Student: The target is a bacterial ASCH domain-containing protein: MAIISFAKTLKEYKAGIKFCTRRDWAYRQFKMWRQFWFDGKITHDAYDKSPRNGGIKIGEFELTCKPYREYLWEMPLSDLKLEGGMCNTFPEFCELIGKKPHEIVTVIRFNPLPEVKP

The starting antibody Fv, with chains H: and L: each numbered sequentially, is: VH: QVQLQESGGGLVNLGGSMTLSCVASGFTSDDGLMSWVRQTPEKTLELVAAIIADLGVEYYPDTLKGRVTISRDNAKKTLYLQMSSLNFEDTALYYCARSRGRRTPMDYWGQGTTVTVSS VL: DIELTQSPPSLPVSLGDQVSISCRSSQSLDVEGIPVRLHWYLQKPGQSPKLVIYKVSNRFSGVPDRFSGSGSGTDFTLKISRVAAEDLGLYFCSQSMGLQATFGSGTKLEIK

Tutor: Every structure and outcome here is a computed prediction, unconfirmed by experiment.

Student: Is L:Arg37Tyr a better binder, a worse one, or equivalent?

Tutor: A worse binder, by prediction. In the parent, the best design so far, this CDR-L1 arginine forms a salt bridge with target Glu74. Tyrosine lacks the charge for that, which may be why the candidate cannot be placed reliably.

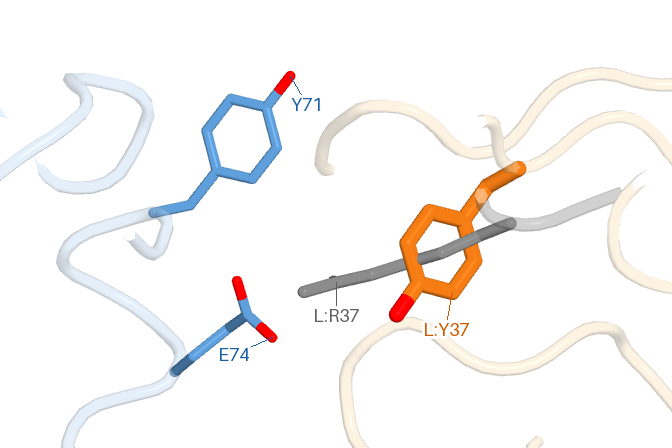
L:Arg37Tyr, with the old side chain gray, the new one orange, and target Tyr71 and Glu74 blue. The close-ups each come from a single predicted structure, whose polar contacts are dashed; the text goes by what most predictions agree on, which may be fewer bonds.

Student: Judge L:Gly33Leu: does binding drop?

Tutor: Yes, predicted binding drops. This CDR-L1 glycine only grazes target Tyr27, Phe30 and Arg69. Leucine may suit that partly charged patch poorly, but its contacts are too uncertain to tell.

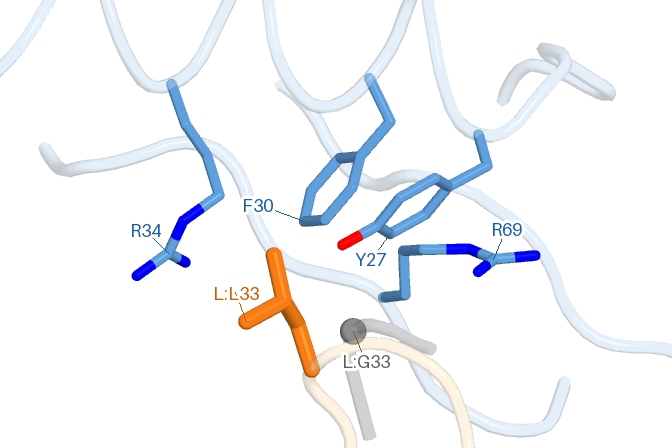
L:Gly33Leu beside target Tyr27, Phe30, Arg34 and Arg69.

Student: Where does H:Val57Glu + H:Arg103Tyr + L:Arg37Tyr + L:Met97Arg stand relative to the parent?

Tutor: Far behind in the predictions, with no dependable pose. In the parent, H:Val57 rests on target Phe90, H:Arg103 and L:Arg37 pair with target Glu70 and Glu74, and L:Met97 makes a backbone hydrogen bond to target Tyr71. Removing salt bridges and putting charge beside a phenyl ring could both hurt, though their shares cannot be separated.

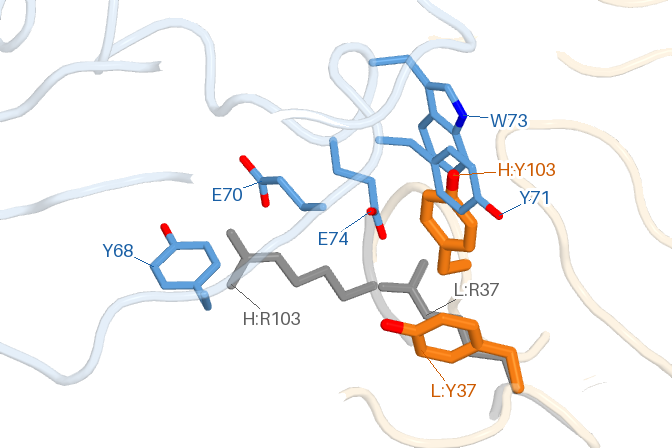
H:Arg103Tyr + L:Arg37Tyr laid onto the parent's pose, with target Tyr68, Glu70 and Glu74.

Student: Would you expect L:Gly33Glu to help engage the target?

Tutor: No, modelled engagement seems unaffected. Glutamate reaches beyond glycine to lie against target Phe30 and form salt bridges with target Lys31 and Arg34. The cost of stripping water from those charges may cancel the gain. The parent stays.

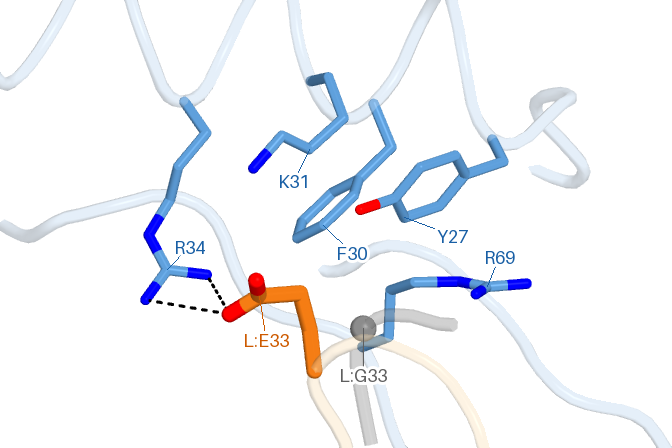
L:Gly33Glu with target Phe30, Lys31 and Arg34.

Student: Is it true that H:Asp54Thr + H:Val57Ile + L:Gly33Glu + L:Ile34Arg binds more poorly than the parent, or not?

Tutor: It is predicted to, and its placement is uncertain. The parent's H:Asp54 and H:Val57 touch target Leu77 and Phe90, while L:Ile34 lies against target Arg69, Glu70 and Ile104. Since L:Gly33Glu alone is neutral, the other changes or their combination are the likely cause. The new arginine might, for example, repel target Arg69.

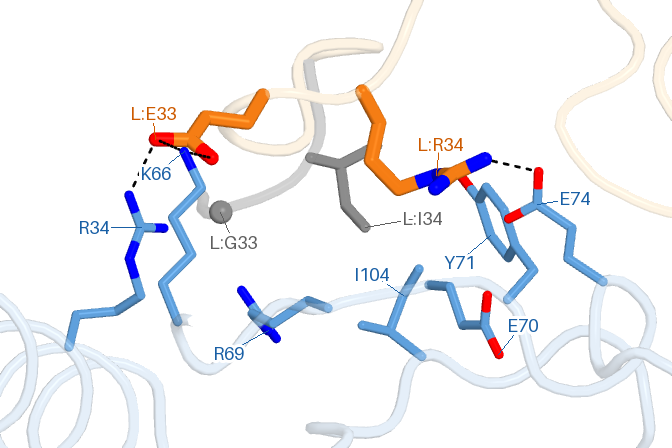
L:Ile34Arg + L:Gly33Glu with target Arg34, Arg69, Glu70 and Ile104.

Student: Evaluate L:Leu99Ile: better, worse, or equivalent?

Tutor: Worse, as computed. Both side chains at this CDR-L3 position sit against target Trp73, so the contacts do not explain the loss. Isoleucine branches nearer the backbone and perhaps fits the ring less well.

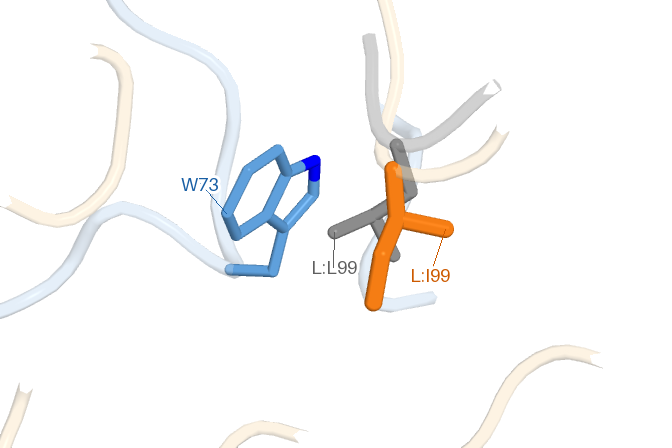
L:Leu99Ile beside target Trp73.

Student: Does binding drop with H:Leu55Gly + H:Arg103Leu + L:Glu32Tyr + L:Gly33Ala?

Tutor: Yes, predicted binding falls steeply, and no trustworthy pose emerges. Glycine removes the H:Leu55 side chain that spans target Trp73, Leu77 and Phe90, and leucine cannot keep the salt bridge from H:Arg103 to target Glu70. The light-chain changes may also disturb the loop where L:Glu32 meets target Tyr27 and Arg69. No single change can be blamed.

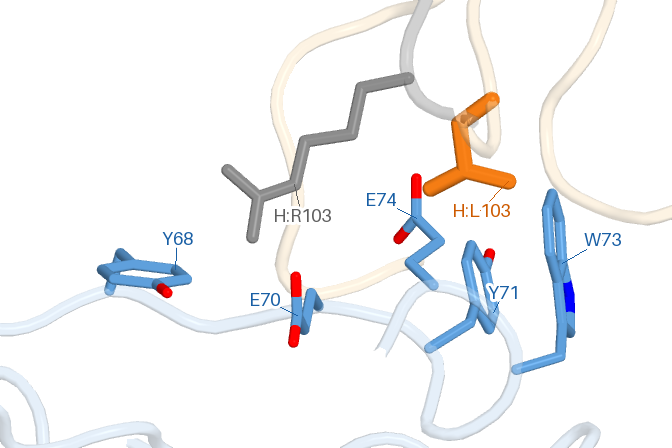
H:Arg103Leu laid onto the parent's pose, with target Tyr68, Glu70 and Glu74.

Student: Where does H:Met34Glu stand against the parent?

Tutor: Ahead in predicted binding, so this candidate becomes the parent. Neither residue at this CDR-H1 position makes a lasting contact with the target. An indirect effect on the loops is possible, but the contacts give no explanation.

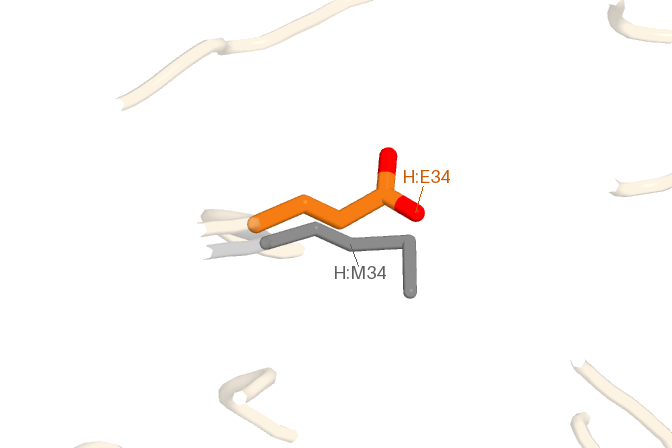
H:Met34Glu, with no target residue near enough to draw.

Student: Should H:Arg103Lys help engagement?

Tutor: Yes, it is expected to help, and it carries forward. Lysine keeps this CDR-H3 position's salt bridge with target Glu70 and adds packing against target Glu70 and Glu74. Its more compact charged group may settle more easily beside those acids.

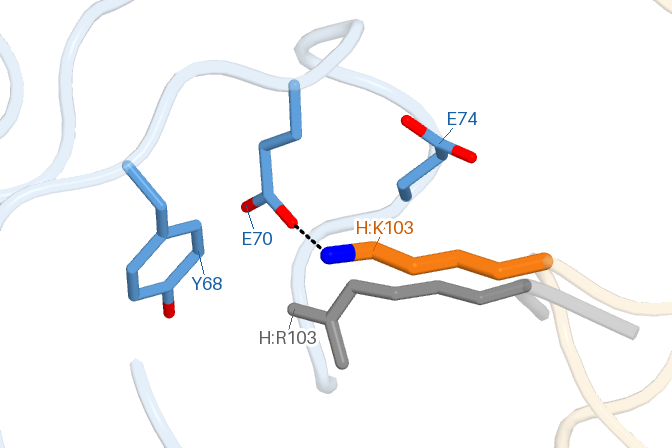
H:Arg103Lys with target Tyr68, Glu70 and Glu74.

Student: Is it true that H:Asp54Val binds more poorly than the parent, or not?

Tutor: The predictions say it does. This CDR-H2 aspartate packs against target Leu77, which valine only brushes. H:Leu55 also loses touch with target Leu77, and H:Arg102 stops packing against target Met75. Valine looks a natural partner for leucine, but aspartate may hold the loop in a more useful shape.

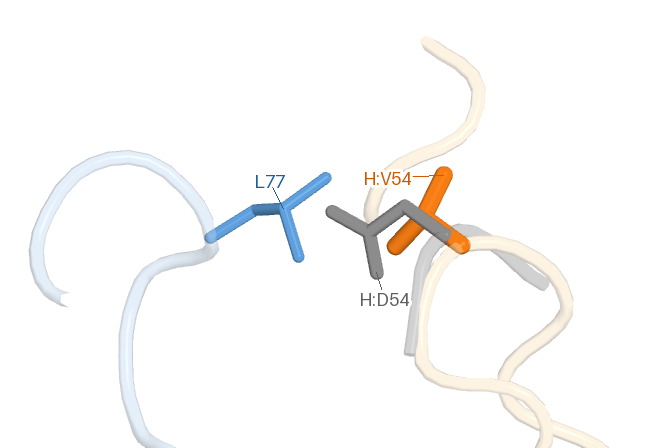
H:Asp54Val beside target Leu77.

Student: Evaluate H:Asp31Glu + H:Leu33Val + H:Ile52Val + H:Arg102Lys: better, worse, or equivalent?

Tutor: A better predicted binder, and the new parent. H:Val33 meets target Trp73, where leucine has no steady contact, and H:Val52 stays on that ring. H:Lys102 keeps arginine's contacts with target Trp73 and Glu74 and its hydrogen bond to the target Met75 backbone, though it no longer packs against that residue. H:Glu31 stays off the interface, while H:Asp54 gains a hydrogen bond to the target Leu77 backbone. Smaller side chains may let the loops seat closer, but the credit belongs to the whole set.

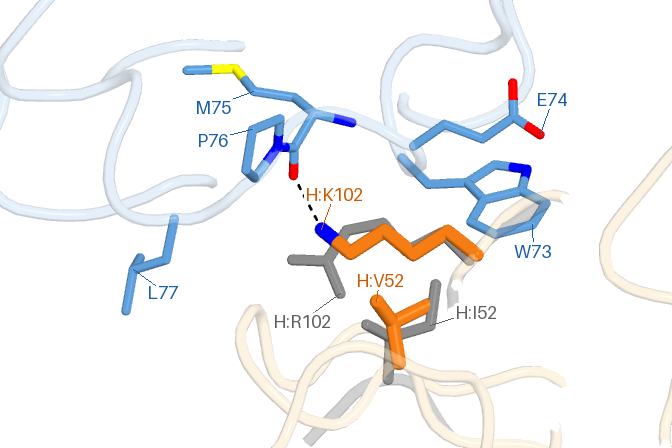
H:Arg102Lys + H:Ile52Val with target Trp73, Glu74, Met75 and Leu77.

Student: Judge H:Leu55Lys: does binding drop?

Tutor: Yes, modelled binding drops. Lysine still touches target Leu77 and Phe90, but gives up target Trp73 and hydrogen-bonds to the target Met75 backbone. H:Lys102 loses its own bond there, and H:Asp54 loses its bond to target Leu77. A charge in this hydrophobic patch seems to disrupt its neighbors.

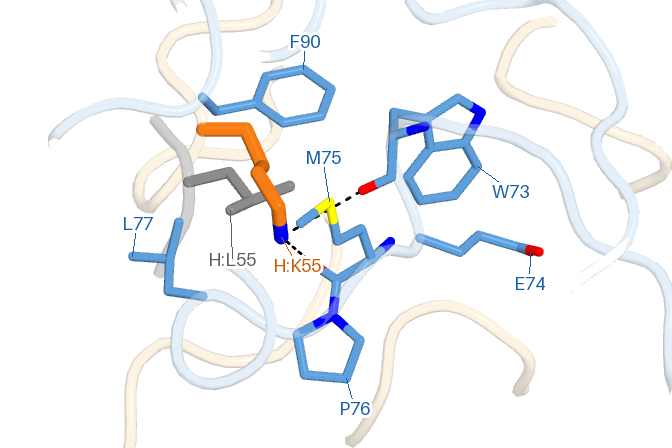
H:Leu55Lys with target Trp73, Met75, Leu77 and Phe90.

Student: Where does H:Asp107Glu stand relative to the parent?

Tutor: Level with it, as computed, so the change is not kept. Neither acid at this CDR-H3 position touches the target consistently, and the extra length appears to matter little.

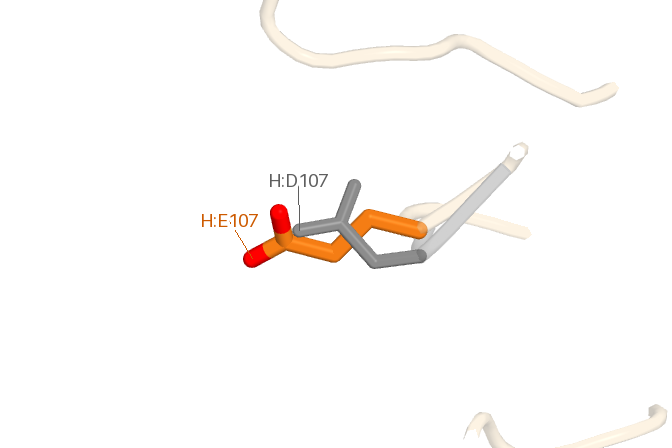
H:Asp107Glu, with no target residue close enough to show.

Student: Would you expect H:Val52Thr + H:Asp54Glu + H:Leu55Ile + L:Ile34Pro to help?

Tutor: No, it is expected to hinder engagement greatly. The changed heavy-chain residues keep their partners, and H:Val57 even gains target Trp73. However, L:Pro34 trades target Glu70 for target Tyr71 and Ile104, and H:Lys102 loses its bond to target Met75. That lost bond or proline's rigidity may contribute, but the contacts hardly explain so large a fall.

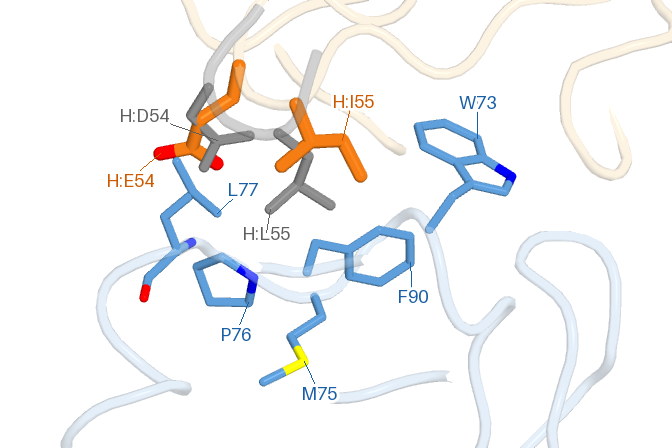
H:Leu55Ile + H:Asp54Glu with target Trp73, Leu77 and Phe90.

Student: Is it true that H:Lys102Ser binds more poorly than the parent, or not?

Tutor: Yes, far more poorly by prediction. Serine still touches target Trp73 and Glu74, but bonds to the backbone of target Glu74 instead of Met75, and H:Asp54 loses its bond to target Leu77. Lysine and arginine both reach target Met75, suggesting that length, positive charge or both matter.

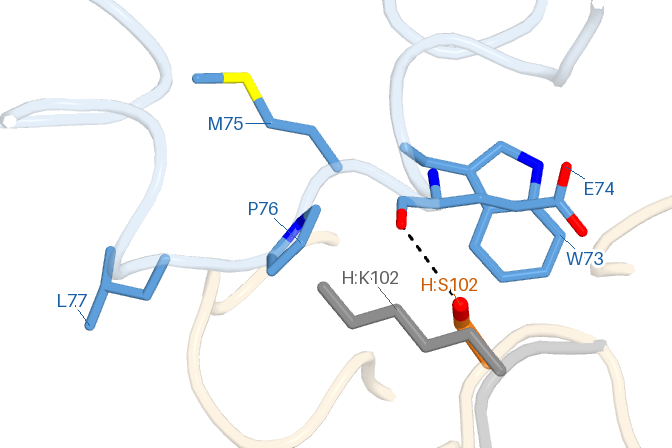
H:Lys102Ser with target Trp73, Glu74, Met75 and Leu77.

Student: Which design is best overall?

Tutor: The one carrying H:Asp31Glu + H:Leu33Val + H:Met34Glu + H:Ile52Val + H:Arg102Lys + H:Arg103Lys. It has a confidently modelled interface and is predicted to bind far better than the start: VH: QVQLQESGGGLVNLGGSMTLSCVASGFTSDEGVESWVRQTPEKTLELVAAIVADLGVEYYPDTLKGRVTISRDNAKKTLYLQMSSLNFEDTALYYCARSRGKKTPMDYWGQGTTVTVSS VL: DIELTQSPPSLPVSLGDQVSISCRSSQSLDVEGIPVRLHWYLQKPGQSPKLVIYKVSNRFSGVPDRFSGSGSGTDFTLKISRVAAEDLGLYFCSQSMGLQATFGSGTKLEIK

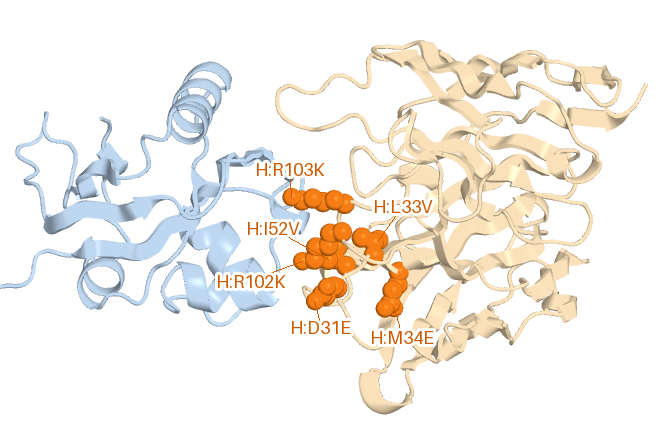
The final complex, target pale blue and binder pale orange, with side chains that differ from the start as orange spheres.

Student: What does this target want from a binder?

Tutor: The predictions favor aliphatic side chains around target Trp73, Leu77 and Phe90, supplied by H:Val33, H:Val52, H:Leu55, H:Val57 and L:Leu99. They favor positive charges, H:Lys103 and L:Arg37, opposite target Glu70 and Glu74, with H:Lys102 and H:Asp54 bonding to the target backbone at Met75 and Leu77. L:Glu32, L:Ile34 and L:Met97 hold the target strand from Arg69 to Tyr71 through packing and backbone hydrogen bonds.

They argue against removing those positive charges, putting lysine in place of H:Leu55, or replacing H:Asp54 with valine or L:Leu99 with isoleucine. Extra salt bridges from L:Gly33Glu bring no predicted gain.